Designing an antibody Fv against the YjdM C-terminal domain-containing protein

The target, Protein YjdM C-terminal domain-containing protein: MSEEYVYDEATGEWVPAGEVSAATPASDGMEVRDSVGNLLADGDAVTLIKDLKVKGTSQTLKRGTAIKSIRLTGDPQEIDCRFDGIKGLVLRAEFVKKR

The starting Fv, numbered sequentially along VH and along VL: VH: DVQLKQSGSSLVQPSQSLSVTCTVSGFSSIYDSDHWVRQSPGKGLEWLGVIYGDGKTRYNAAFISRLSITKDNSKSQVFFKMNSLQARDTAIYYCARKDFEEITPLGIDYWGQGTSVTVSS VL: DIQVTQTPSSLSASLGGKVTITCKTSQDIHDYLAWYQHKPGKGPRLLIHYASKLQPGIPSRFSGSGSGRDYSFSISNLEPEDIATYYCLQLLGPPTFGGGTKLEIK

Here is the predicted structure of the unmutated complex.
């Protein structure tokens, strides 16, 4: 029986591995959910469920594109992809699915 | 080429309600969200609330008891109502649209011309 | 709630000069900050998003920088049309504007 504890920077507590908090929760209890209702948090990996055009460019991210680490903004329907070349651009949380 | 046009200026008596209609023209998406902001002489710009593409709303806590934002997608209109106005509510009220075409800039990028509201005795 | 402190509240500067406006936040907002220009009779105009990214069509004499809790906005080579009030807007929590900076040109 092996049970490892790691330090969770977000909570300041030692927790079992796999229970580490991935993100700072929204201050007002705001929840951000993906296309199927999964709760999203900072650092989650997601995939696109549709092709998404990047406004003002000819770039399109294809359905199925993996985004390794998202960040939540102050908008409950919005995520920051943090994807190379589109940092600071946002999309709707309902256009992704948590991996 | 998205344009937001607001209903005209209002003179409102104390304790009465303000209603402003924002009509959106040009290219738009059912996913866009519509914000309301006011500019008062003493406080500059203040965010009041938002209605999202699915019709859900979120309000500034200081206004939540007297603010209602609704919309009619078939008419491309957003409706702002604020109750119990007092002299301190004299301001220019703006509707604004966050263009959520797909992957977009973070900020709120389209603004109406403003509706001047004076609360008089 | 995220507090935003914008300084200075007013500025007077000469044509061709440079001005700098700052916004400080009560917590790290991960560059989720925008800068707006506001002129009488018009709606606010988005100049800069994501702390430093210039909107299309905005002249390069406008710039933004900073990170964490400390953000700056600058206008170089000031022109008469730059007379306006400028605001930062934080977008991590419920949106909050800074108090604004009224720019006058002497």

All structures and binding effects described here were inferred by computation, and none was observed in an experiment.

The first round made two changes, VH E102->L and VL H30->S. The glutamate had rested against target K53, and the histidine against target R71. This variant underperformed the starting design in silico. The leucine spread over target L52, K53, V54 and L91, but the serine hardly reached R71, the Fv shifted, and VH R58 lost its salt bridge to target D28. Those losses may have outweighed the new packing, and the starting design remained the incumbent.

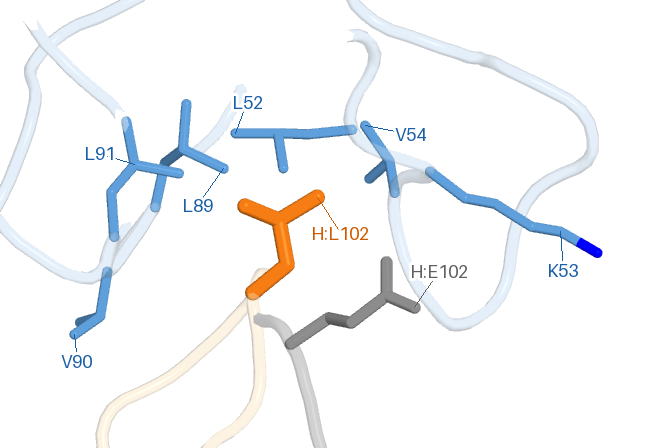
VH E102->L near target L52, K53, V54 and L91, with the old side chain gray, the new one orange and target residues blue. Here and below, any dashes link polar atoms that lie close in one sampled model; some don't hold up in repeat predictions, and the text doesn't count them.

Round two tried VH K98->L, replacing a lysine in CDR-H3 that formed a salt bridge with target E78. Predicted affinity decreased sharply, and the Fv could no longer be placed reliably on the target. Leucine offers a carboxylate neither a charge nor a hydrogen bond, so the lost pairing was the likely cause.

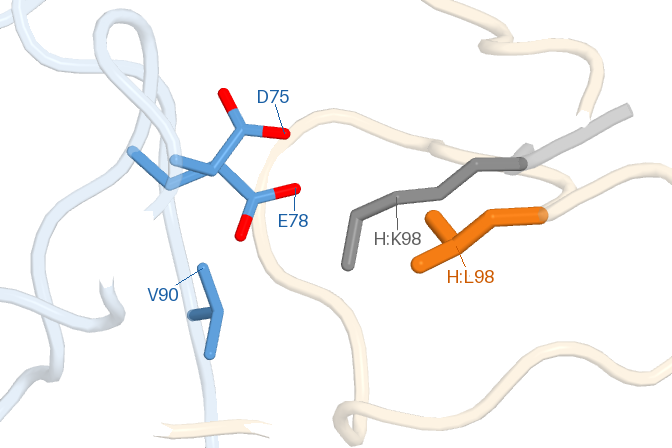
VH K98->L with target D75, E78 and V90.

In round three, VH P105->A came with VL Y50->G. The proline had lain against target L89, and the tyrosine against target K87 and G88. The pair underperformed the incumbent in silico. Neither smaller residue kept a lasting contact, and VH T104 and VH Y110 let go of target K55. Lost surface was a plausible reason, as was added backbone flexibility, though the two changes could not be judged separately.

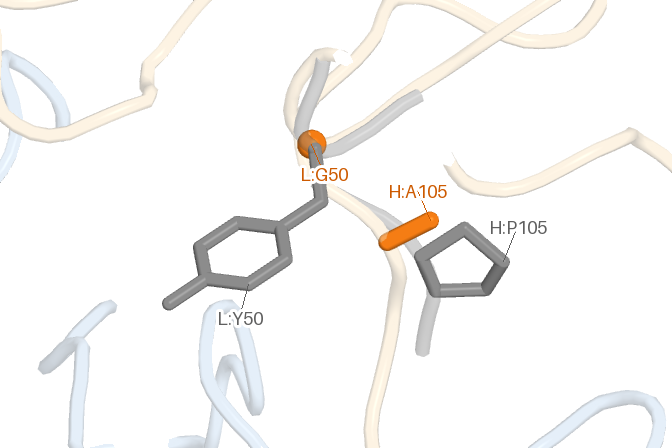
VH P105->A and VL Y50->G, with no target residue near enough to be drawn.

Round four returned to the glutamate beside target K53, with VH E102->I alone. Predicted affinity was essentially unchanged, so the incumbent stayed. The isoleucine settled against target L52, while its neighbor VH I103 lost that same contact. One hydrophobic residue seemed simply to have taken over from another, and the glutamate's charge appeared dispensable.

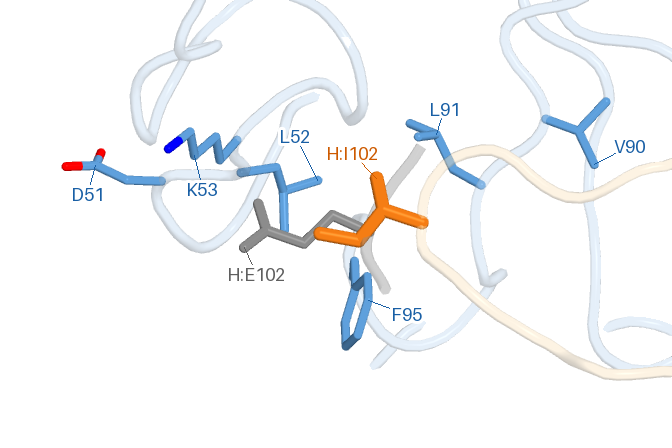
VH E102->I near target L52, K53, L91 and F95.

Round five combined VH K98->N with VH I103->Y. The lysine had paired with target E78. The isoleucine had nestled among target L52, V54, L61, I86, L89 and L91, its backbone hydrogen-bonded to those of target K53 and K55. Here predicted affinity decreased. The asparagine still made a hydrogen bond to E78, but the tyrosine touched only K55 and the Fv moved. A bulky ring with a hydroxyl probably fitted the aliphatic pocket poorly, although losing the lysine's charge could also have contributed.

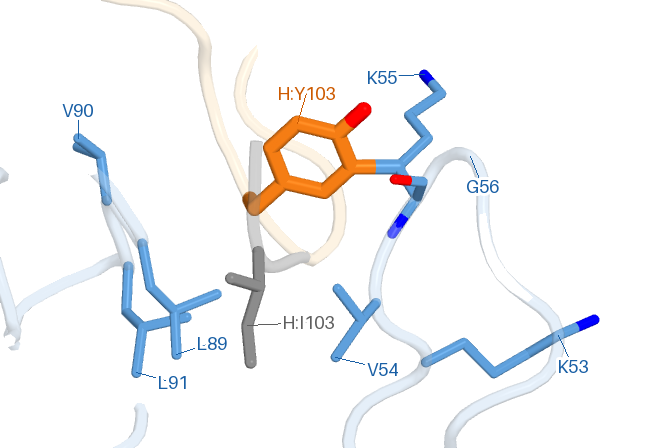
VH I103->Y near target K53, V54, K55, L89 and L91.

For round six, the change was VL L92->D in CDR-L3, where the leucine had made a backbone hydrogen bond to target G74. The variant ran level with the incumbent in silico and was not kept. The aspartate only grazed target L72 and T73. Both this position and VL L91 lost their bonds to G74, but VL G93 gained a backbone bond to T73, which may have compensated.

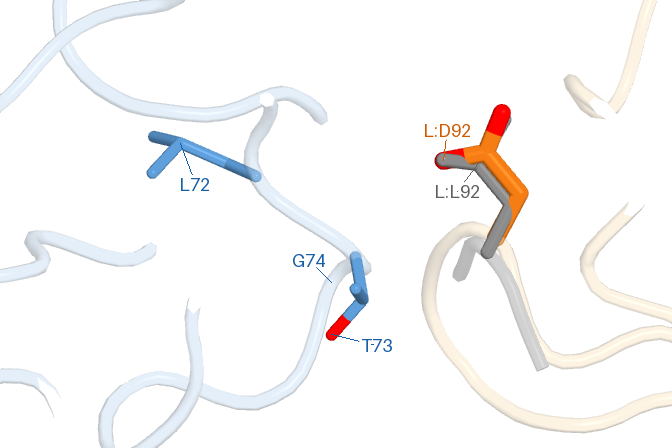
VL L92->D beside target L72, T73 and G74.

Round seven brought together VH D109->S and VL Y50->E. The aspartate had formed a salt bridge with target K55, and the tyrosine had covered target K87 and G88. Predicted affinity decreased steeply, and no trustworthy binding arrangement emerged. One change removed a charge pair, while the other swapped an aromatic surface for an acid not far from target D80. Either could have been responsible.

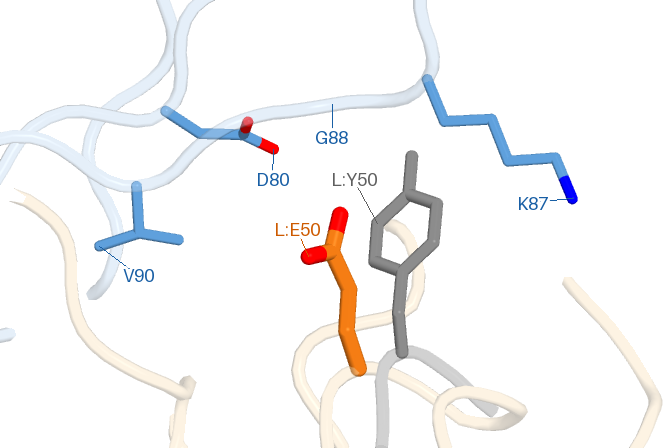
VL Y50->E with target D80, K87, G88 and V90.

Round eight took the hydroxyl off a CDR-H2 tyrosine with VH Y52->F. Its ring had lain along target D75, P76 and Q77. In silico, the result was about even with the incumbent, which stayed. The phenylalanine held on to D75 and P76 and traded Q77 for target M30, suggesting that the ring did most of the work.

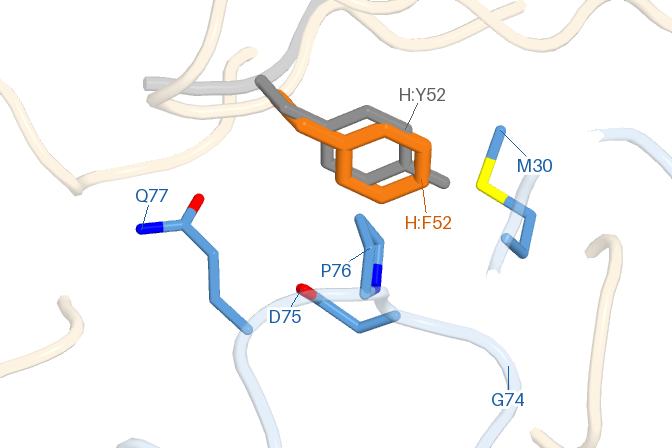
VH Y52->F near target M30, D75, P76 and Q77.

In round nine came VH T104->S. The threonine had touched target K55 and shared a backbone hydrogen bond with target V90. There was no appreciable difference in predicted affinity, and the threonine was retained. Serine gave up the K55 contact but preserved the bond to V90, so the main chain seemed to matter more here than the methyl group.

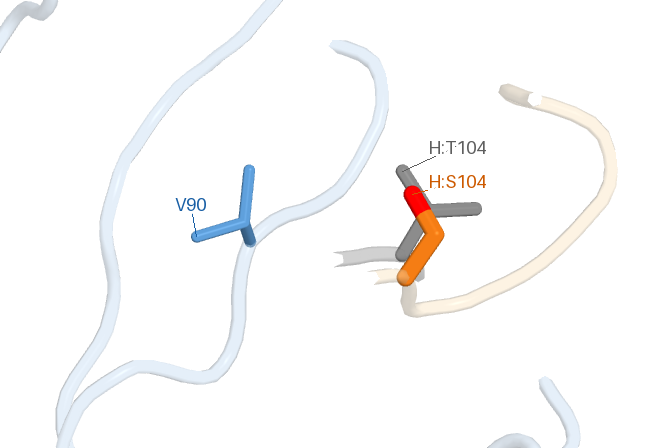
VH T104->S beside target V90.

Round ten paired VH Y52->R with VH T104->F, replacing the ring on target D75, P76 and Q77 and the threonine that met target K55 and V90. This combination underperformed in silico. The arginine merely brushed P76 and Q77. The phenylalanine kept the backbone bond and pressed against target E78, V90 and L91, but the Fv shifted and VH F100 lost its contact with L91. The missing ring in CDR-H2, crowding in CDR-H3, or both might have explained it.

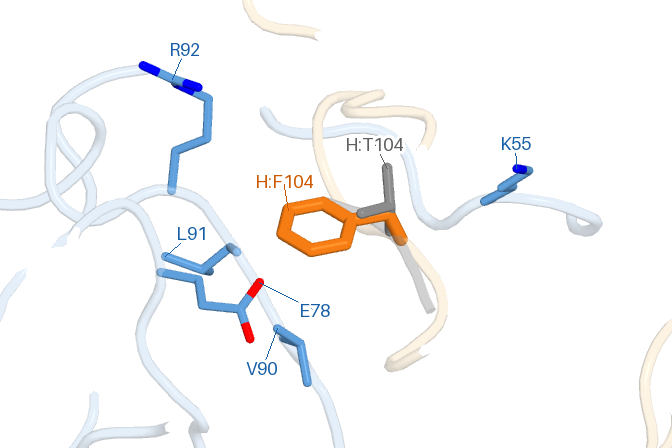
VH T104->F among target K55, E78, V90, L91 and R92.

Round eleven tested VH I103->M, at the residue filling the hydrophobic pocket around target V54, L61 and L91. Predicted affinity held roughly steady, and the incumbent stood. Methionine still reached target V54, L61, I86 and L91, probably because a flexible nonpolar chain could adapt to the pocket. The backbone bonds to target K53 and K55 disappeared, as did the salt bridges from VH D99 and VH D109 to K55, which suggested that these were not essential.

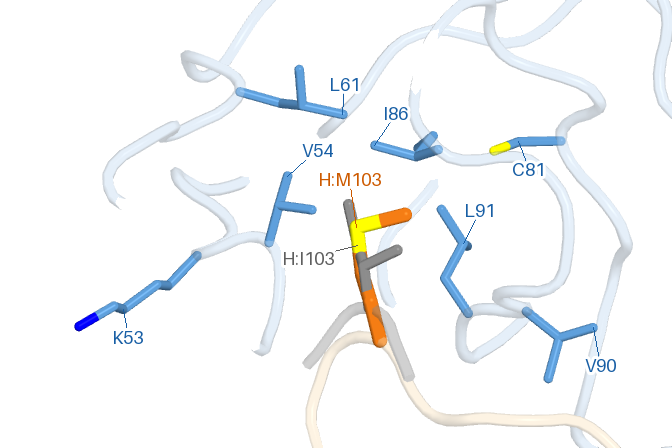
VH I103->M among target V54, L61, I86 and L91.

Round twelve made the change VH L106->M, where the leucine had leaned on target V90. The variant outperformed the incumbent in silico and took its place. Methionine kept V90 and extended to target T73, while VH F100 picked up target Q77. The longer, unbranched side chain presumably spanned a gap that leucine had left open, at no cost to existing contacts.

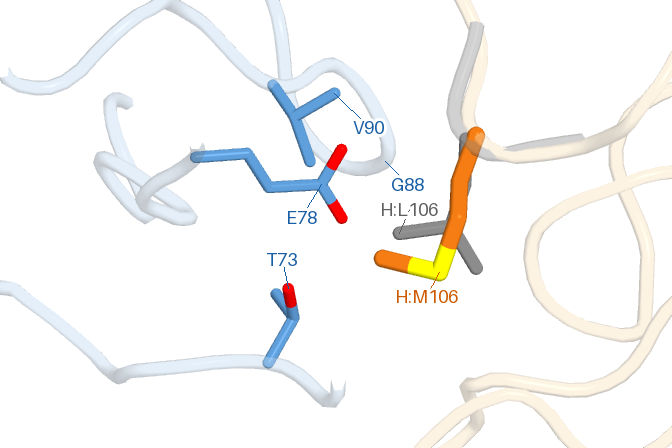
VH L106->M with target T73, E78, G88 and V90.

Round thirteen applied VH I103->M and VH M106->H to that design. The isoleucine had occupied the hydrophobic pocket, and the methionine had bridged target T73 and V90. The pair underperformed the incumbent by a wide margin in silico. Yet VH M103 kept most of the pocket contacts, and the histidine touched T73 and V90 while adding hydrogen bonds to target E78 and the backbone of target G88. The contacts therefore did not explain the drop. Since VH I103->M had been tolerated before, suspicion fell on the cost of burying a polar ring, but the histidine was never tried alone.

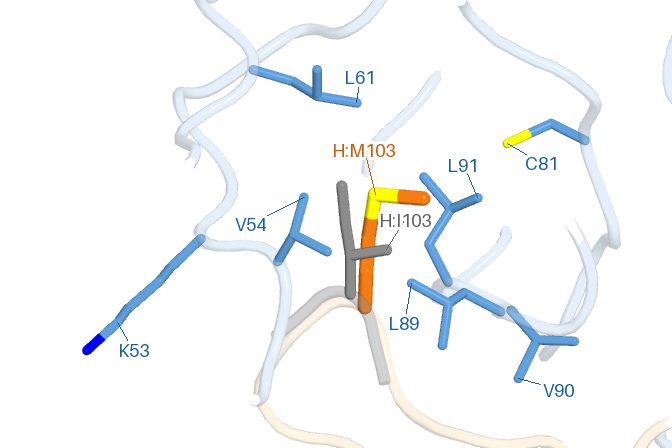
VH I103->M near target V54, L61, L89 and L91.

In round fourteen, VL L92->S replaced the leucine whose backbone bonded to target G74. Predicted affinity increased, and the serine joined VH M106 in the incumbent. The same backbone bond remained and nothing new formed, so the contacts gave no clear reason. Perhaps a small, neutral, polar residue suited this spot, shedding unused hydrophobic bulk while preserving the bond that aspartate had lost.

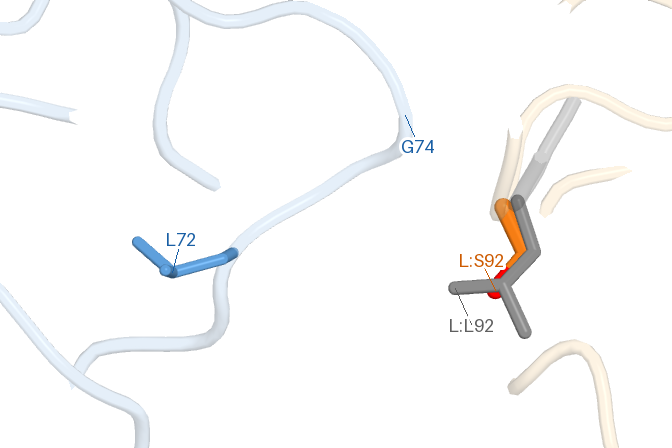
VL L92->S beside target L72 and G74.

Round fifteen combined VH D32->N in CDR-H1 with VL P95->W in CDR-L3. Neither original residue had been in lasting contact with the target. The design outperformed the incumbent in silico, and both changes were kept. The new residues made no lasting contact either, but VH E101 now met target F95 and VL P94 met target D28. Meanwhile, VH Y31, VH D54 and VH D99 lost polar links to target R92, Q77 and K55, respectively. The effect was presumably indirect, through loop shape or VH and VL packing, and could not be assigned to either change.

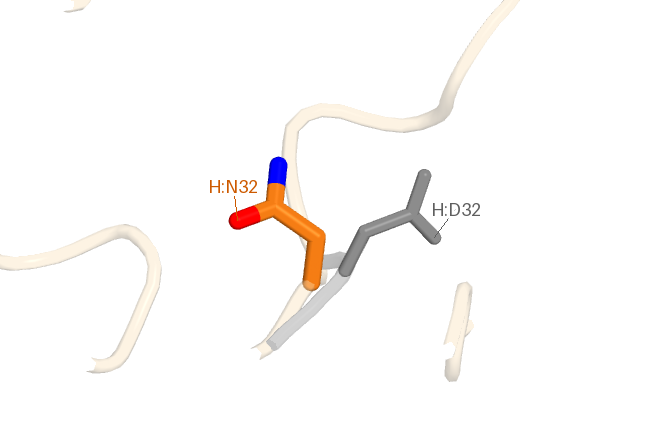
VH D32->N, with no target residue close enough to be drawn.

That design was the best overall. Carrying VH D32->N, VH L106->M, VL L92->S and VL P95->W, it far outperformed the starting Fv in silico, and its interface was modelled with confidence.

Its sequence was: VH: DVQLKQSGSSLVQPSQSLSVTCTVSGFSSIYNSDHWVRQSPGKGLEWLGVIYGDGKTRYNAAFISRLSITKDNSKSQVFFKMNSLQARDTAIYYCARKDFEEITPMGIDYWGQGTSVTVSS VL: DIQVTQTPSSLSASLGGKVTITCKTSQDIHDYLAWYQHKPGKGPRLLIHYASKLQPGIPSRFSGSGSGRDYSFSISNLEPEDIATYYCLQLSGPWTFGGGTKLEIK

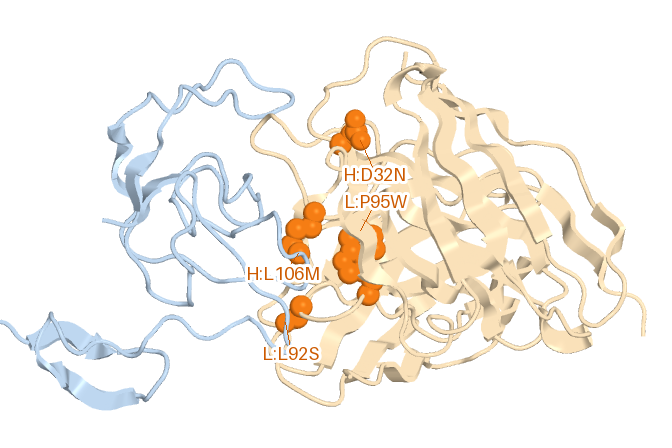
The final complex, with the target pale blue, the Fv pale orange and the side chains that differ from the start as orange spheres.

Taken together, the predictions favored an interface centered on CDR-H3. They favored lysine at VH 98 to pair with target E78, isoleucine or methionine at VH 103 for the pocket around target V54, L61, I86 and L91, and methionine at VH 106 to span target T73 and V90. A small residue sufficed at VH 104, whose backbone bonded to V90, and VH 102 accepted glutamate or isoleucine.

Around that core, the favored design kept rings against the target's loops: VH F100 on V90 to R92, VH Y31 on R92, E94 and F95, VH Y52 on D75 to Q77, VL Y32 on R71, T73 and D80, and VL Y50 on K87 and G88. VH R58 paired with target D28, and serine was preferred at VL 92 beside target G74. VH N32 and VL W95 were favored together, apparently as support for the loops.

The clearest thing to avoid, by these predictions, was replacing the lysine at VH 98 with leucine. With less certainty, because the changes came in pairs, they also argued against bulky rings at VH 103 or VH 104, histidine at VH 106, trimming VH P105, and giving up the rings at VH 52, VL 30 or VL 50.